Our starting design is a nanobody that sits against an S1 motif domain-containing protein from a Flavobacteriaceae bacterium, using all three CDR loops and part of its framework. The structures are models, and every effect on binding comes from calculation rather than experiment.

Here is the target: MQIKYMQDKKEIKFKGIISGITDWGLYVELEENKCEGMVYIRDLKEDRFVFKESEQALIGRETEKKYRLGDEVFVMVKKTDLVKKHLDFIII

And here is the starting nanobody: EVQLVESGGGLVQAGGSLRLSCVASGITLGDGLLAWYRQPPGNERDWVATILIGITQYADSVKGRFTVSRDNAKNTLYLQMNSLEPEDTATYYCWDFDNDIWGQGTLVTVSS

Folding the sequences together gives this model.
Amino acid sequence: MQIKYMQDKKEIKFKGIISGITDWGLYVELEENKCEGMVYIRDLKEDRFVFKESEQALIGRETEKKYRLGDEVFVMVKKTDLVKKHLDFIII
Amino acid sequence: EVQLVESGGGLVQAGGSLRLSCVASGITLGDGLLAWYRQPPGNERDWVATILIGITQYADSVKGRFTVSRDNAKNTLYLQMNSLEPEDTATYYCWDFDNDIWGQGTLVTVSS
């Protein structure tokens, strides 16, 4: 359902900055209000990404695309948990 | 039952204003992702506005004229529509992302 919303409602997107990198995903901080959410590595569908600590980046195995701290990205909301103030995002 | 109920639609002259309400029952809207959409007669549903934790976004066609807001104490989402144009004529729907539910819609007719 939420994945279909991404494809059908692409006007609903938010600009963010990568604020953290781990081997299970990226933290993204929304630019407007500094709310933070998680992009899970399994949701980065353009490649098979691995964390390279020496580069402080997630790097795609096929494309060599890099996600690094401070990179600007656009995201859609995948899931919210407002009790815990937790957001999950998908990079567009 | 869980539902969203829109109200505040009606007939208004061009240049006028309306405030739409979307009241939730059976769920708490909170600071979640909420949106307004509209469906002009004979056309597809178009995005109008989004609110998420105080971030607001608007379609270019309504920017500067429409304001989305919420009142968590009343569990209500609002759309303030100013400087209405005949092109704003549509059935307006609220959408709650977390529960993936829509209201039944409220008709806004703007006459020239």

We number each chain sequentially, without an antibody scheme. The binder's CDR2 gathers around the target's F14 and N33, while CDR3 reaches the target's strand at V77, K78 and T80. Binder residues L33, Y37, W47 and W95 cover the target's K9 and I12 between them. We compare each variant with the best design so far, which we call the template.

L52I yields a binder predicted to grip the target less firmly than the template. In CDR2, L52 rests against the target's F14, and with isoleucine there is no reliable model of the complex. The two side chains are equally large and similarly greasy, so branching closer to the backbone may be what fits poorly. We keep leucine.

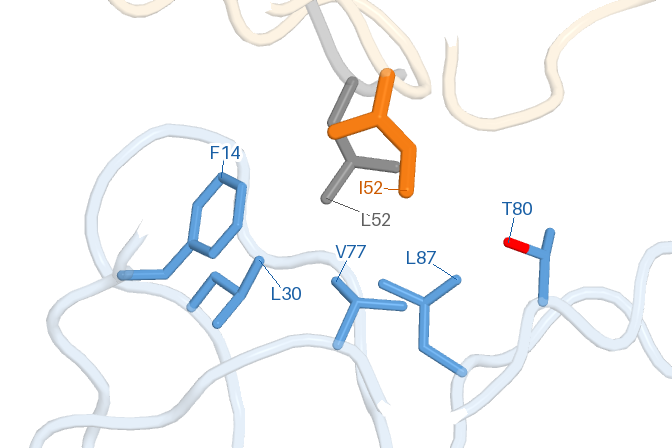
L52I near the target's F14, L30 and V77, with the old side chain gray, the new one orange and target residues blue. These views use one predicted model apiece and draw its polar contacts as dashes; the discussion ignores those that don't recur across predictions.

The substitution L33R is predicted to underperform the template by a wide margin. This CDR1 leucine lies against the target's I12 and V77, and the arginine variant finds no convincing placement. A long, charged side chain probably suits those hydrocarbon neighbors badly.

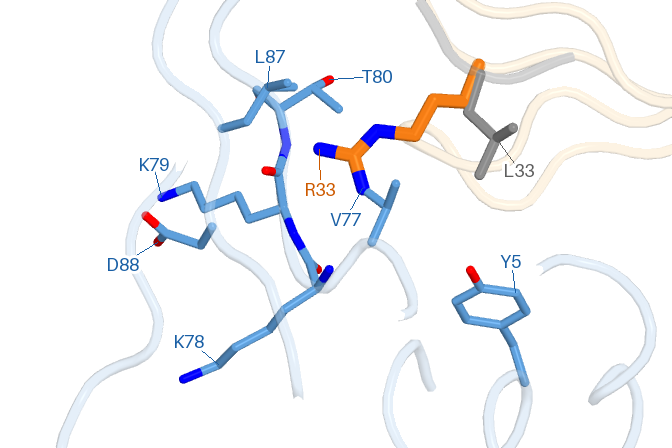
L33R, overlaid on the template's pose, near the target's V77, K78 and T80.

Variant I55Y behaves in the model as a severely compromised binder. I55, in CDR2, nestles among the target's F14, L30, E32 and N33. With tyrosine the binding arrangement becomes uncertain, perhaps because the ring cannot fit that enclosed spot.

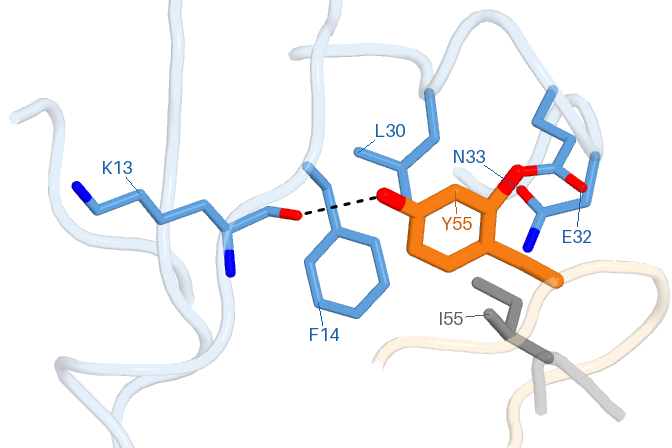
I55Y beside the target's F14, L30, E32 and N33.

L33N+L52V+F97L gives a weaker predicted grip than the template. The original residues all make nonpolar contacts: L33 with the target's I12 and V77, L52 with its F14, and CDR3's F97 with its Q2, V77 and K78. Each replacement is smaller or more polar, but with no dependable structure and the changes made together, we cannot single one out.

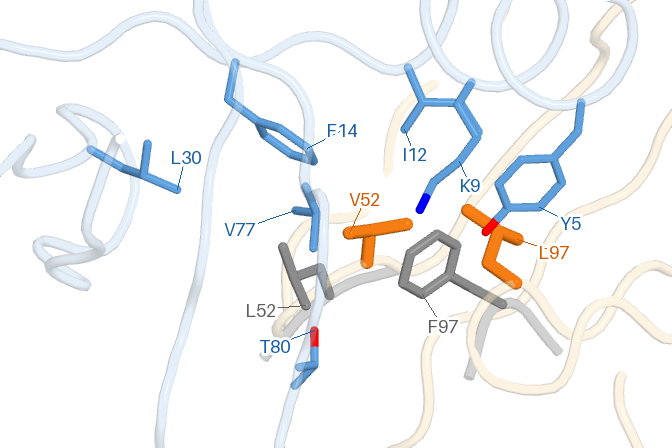
The L52V and F97L substitutions, with the target's I12, F14 and V77.

Set against the template, I53R falls far behind in predicted binding. I53, in CDR2, touches the target's C35 and L87, and its backbone hydrogen-bonds to the target's N33. The arginine variant cannot be placed with confidence, and its charge may be unwelcome on that nonpolar patch.

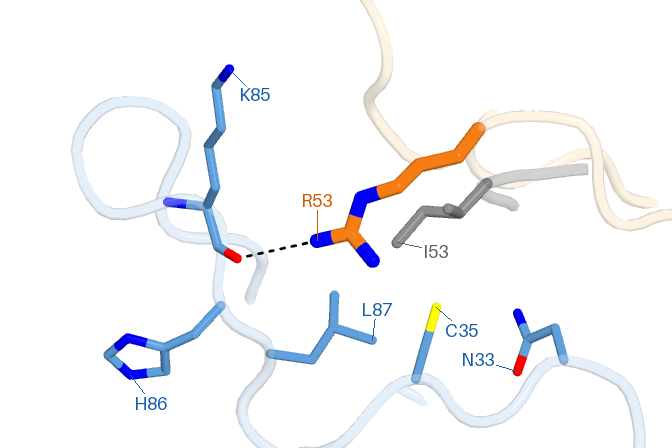
I53R near the target's N33, C35 and L87.

Variant G30N is modelled as roughly equivalent to the template. Glycine and asparagine alike only graze the target's L82, so this CDR1 position seems peripheral. The starting design remains our template.

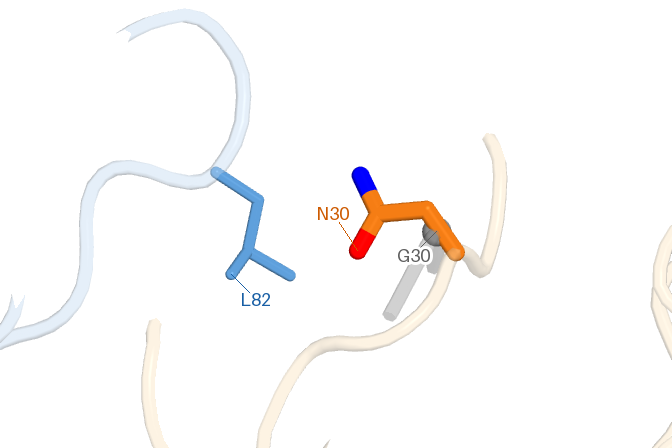
G30N beside the target's L82.

G54D+D98N+N99G yields a binder expected to hold the target more firmly, and it becomes the template. In CDR2, G54 had no lasting contact, whereas D54 hydrogen-bonds to the target's N33, and the backbone bond from the binder's I53 to that residue disappears. In CDR3, N98 keeps the hydrogen bond D98 made to the target's T80, F97 now leans on T80 too, and position 99 stays unengaged. A carboxylate is a good partner for an asparagine amide, but the credit belongs to the whole set.

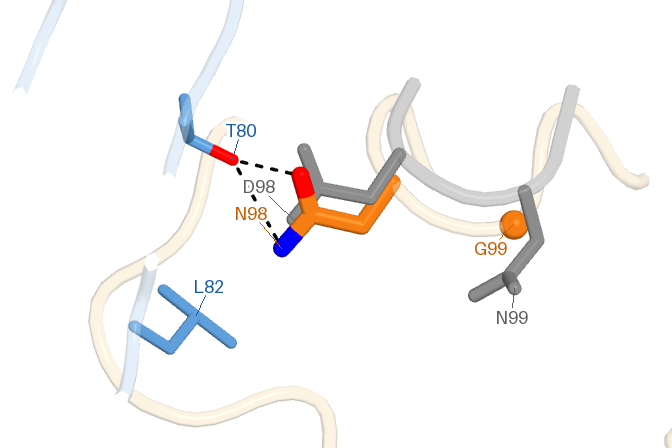
The D98N and N99G substitutions near the target's T80 and L82.

The set I55P+Q57V+N98S is predicted to do far worse than this new template, and it gives no trustworthy complex. It alters I55, the binder's contact with the target's F14 and L30, and N98, its hydrogen-bond partner for T80. It also removes CDR2's Q57, which lies on the target's F14 and bonds to the backbone of K13. Proline constrains a loop, valine has no polar group and serine has a shorter reach, so any of them could contribute.

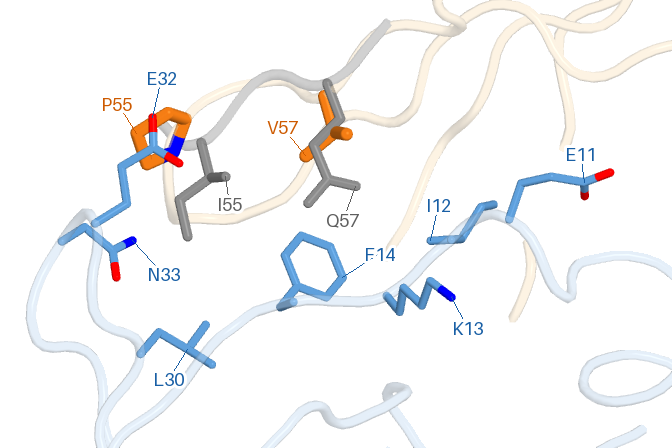
The I55P and Q57V substitutions, overlaid on the template's pose, near the target's K13, F14 and E32.

Variant L52Y comes out of the calculation as a much poorer binder. The leucine's contact with the target's F14 gives way to an unresolved arrangement. Since isoleucine also falls short here, we infer that the site favors leucine's particular shape.

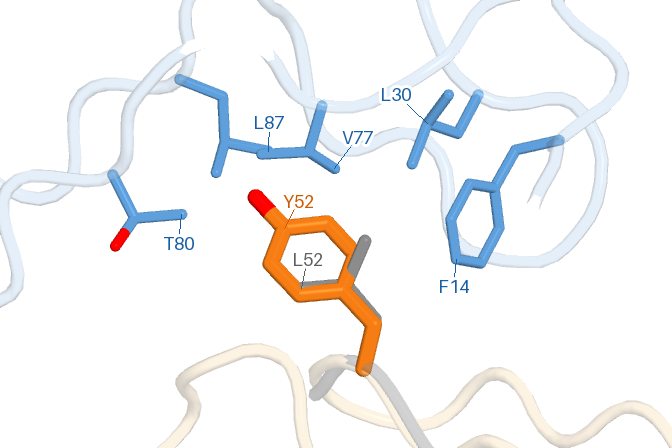
L52Y, overlaid on the template's pose, near the target's F14, L30 and V77.

T56Y yields a firmer predicted grip, and we carry it forward. Threonine and tyrosine at this CDR2 position both only brush the target's E32, so the contacts do not explain the gain.

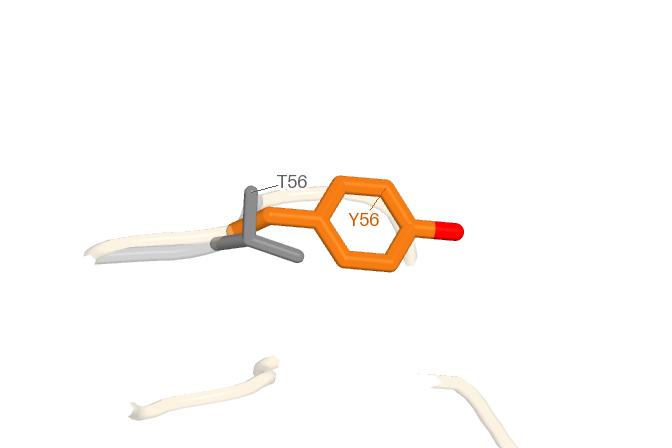
T56Y, with no target residue close enough to be drawn.

The substitution I55V is computed to underperform the template badly. Valine still meets the target's F14, E32 and N33, but no longer reaches L30. Farther away, the binder's Y37 and W102 lose the target's K9, and its F97 loses the target's Y5. That suggests a small change in CDR2 can shift how the whole nanobody sits.

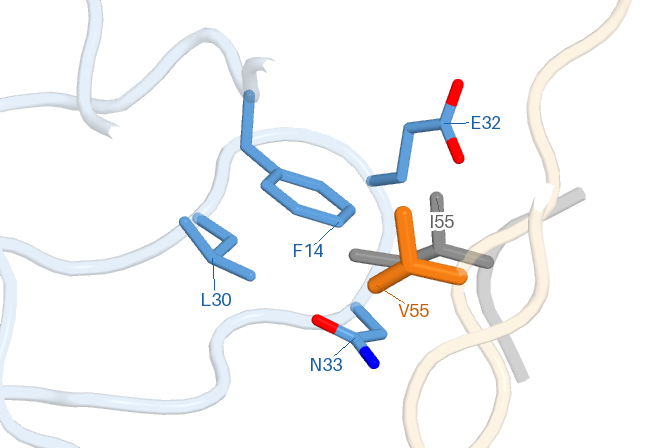
I55V among the target's F14, L30, E32 and N33.

Variant I53Y is modelled as a compromised binder. In this template I53 touches the target's C35, and tyrosine touches both C35 and L87, so the extra contact does not account for the decline. Taken with arginine, it hints that a compact, nonpolar side chain suits this position.

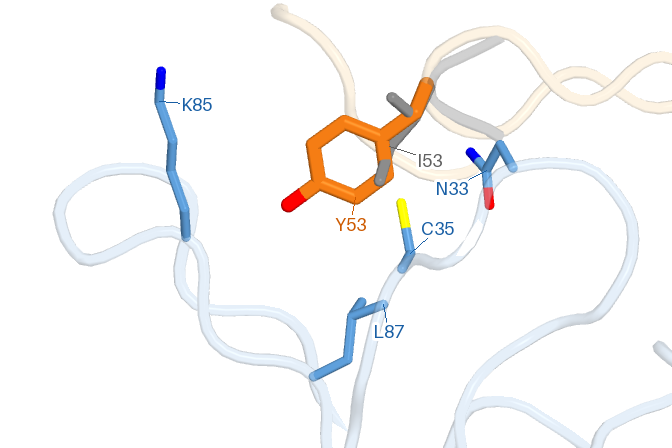
I53Y near the target's C35 and L87.

I55A gives a binder predicted to hold on less firmly. Like valine, alanine keeps the target's F14, E32 and N33 and loses L30, but here the binder's L52 gains a backbone hydrogen bond to N33. That may be why alanine costs less than valine despite being smaller. With larger and smaller replacements both falling short, isoleucine appears the closest fit.

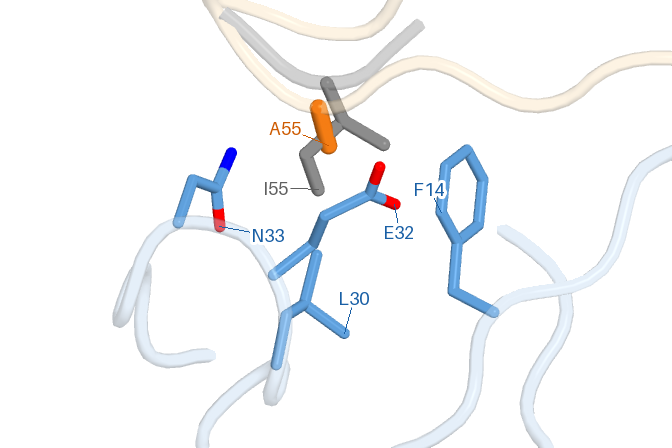
I55A among the target's F14, L30, E32 and N33.

Against the template, Q57D shows a large predicted loss. Glutamine bonds to the target's K13 backbone and lies against F14, while the aspartate variant has no credible docked structure. Aspartate is shorter, lacks the amide's hydrogen-bond donor and brings negative charge near the target's E11 and E32, any of which might matter.

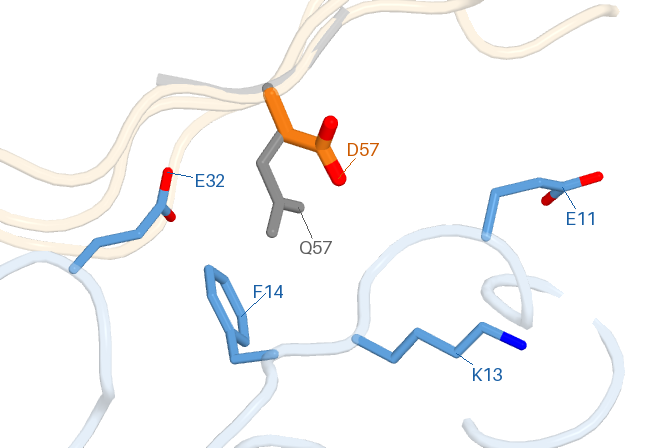
Q57D, overlaid on the template's pose, with the target's E11, K13, F14 and E32.

Variant Q57F behaves computationally as a far weaker binder, again with no settled placement. A ring could in principle pair with the target's F14, but it cannot replace glutamine's hydrogen bond to K13, and its bulk may get in the way.

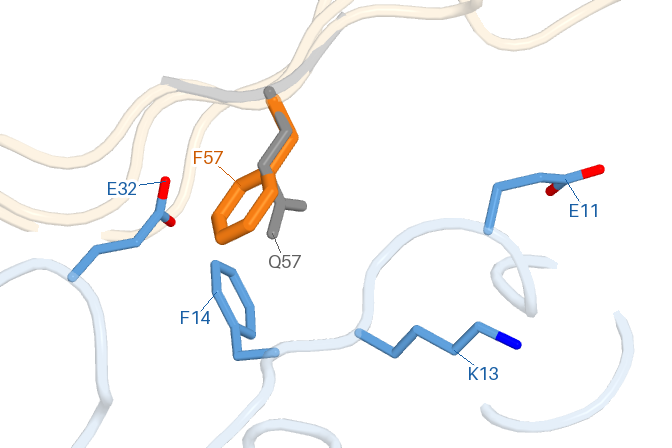
Q57F, overlaid on the template's pose, with the target's E11, K13, F14 and E32.

F97N yields a binder predicted to grip more firmly, and it becomes the template. The CDR3 phenylalanine had spread across the target's Y5, V77, K78, K79 and T80. Asparagine instead hydrogen-bonds to the backbone of V77 and K78. Next door, the binder's N98 now bonds to the backbone of the target's T80 in place of its earlier bond, and rests against that residue. This strand seems to offer exposed backbone groups that an amide can satisfy and a ring can only cover.

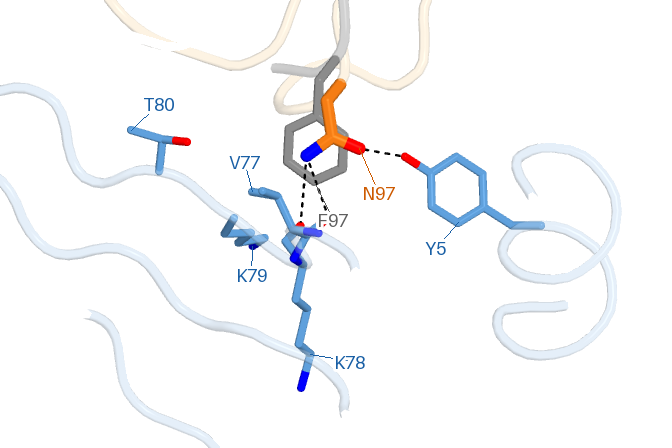
F97N beside the target's Y5 and its strand from V77 to T80.

The substitution D54K is predicted to fall well below the template. Aspartate hydrogen-bonds to the target's N33, whereas lysine scarcely reaches it. This supports a role for D54, though we cannot separate the lost bond from lysine's length and opposite charge.

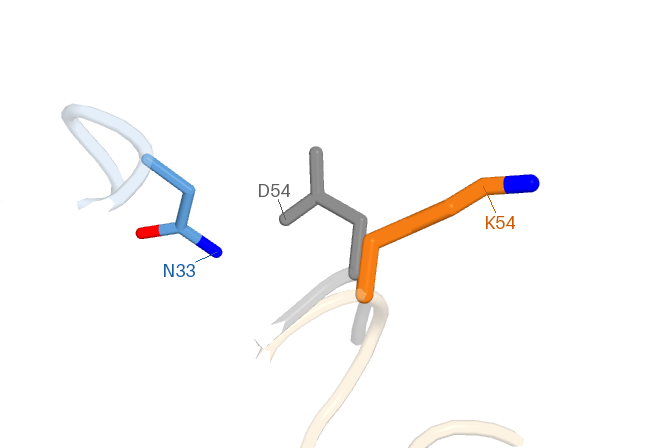
D54K beside the target's N33.

Variant Q57L is modelled as a weaker binder than the template. Leucine preserves the contact with the target's F14 but gives up the hydrogen bond to the K13 backbone. Its loss is milder than with aspartate or phenylalanine, which suggests that fitting against F14 and making the bond both matter.

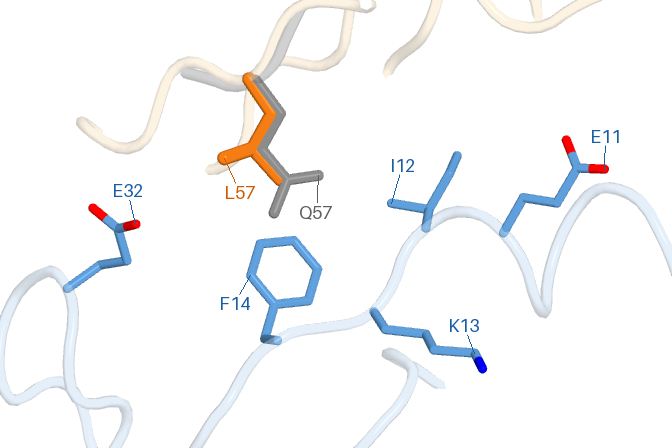
Q57L near the target's K13 and F14.

The best design overall therefore carries G54D+T56Y+F97N+D98N+N99G. It is predicted to bind far better than the starting nanobody, with a confidently modelled interface.

Here is its sequence: EVQLVESGGGLVQAGGSLRLSCVASGITLGDGLLAWYRQPPGNERDWVATILIDIYQYADSVKGRFTVSRDNAKNTLYLQMNSLEPEDTATYYCWDNNGDIWGQGTLVTVSS

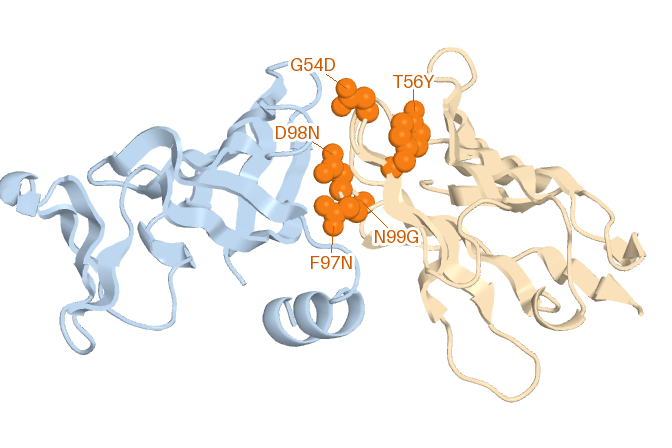
The final complex, with the target pale blue, the binder pale orange and the side chains that differ from the start shown as orange spheres.

So what does this target want from a binder? The predictions favor a closely fitted nonpolar center: the binder's L33 against the target's I12, F14 and V77, L52 and I55 against F14, and I53 against C35. The binder's aromatic Y37, W47 and W95 cover the region around the target's K9 and I12, though no variant tests them.

Around that center, the predictions favor well-placed hydrogen bonds. The binder's Q57 meets the target's K13 backbone, D54 meets N33, and N97 and N98 meet the backbone at V77, K78 and T80. Tyrosine is also favored at binder position 56, for reasons the contacts leave open.

On the same evidence, avoid positive charge at binder positions 33, 53 and 54, aromatic rings at 52, 53, 55 and 57, and giving up the glutamine at 57. Even substitutions as mild as L52I and I55V are predicted to weaken binding, so around the target's F14, shape appears to matter as much as hydrophobicity.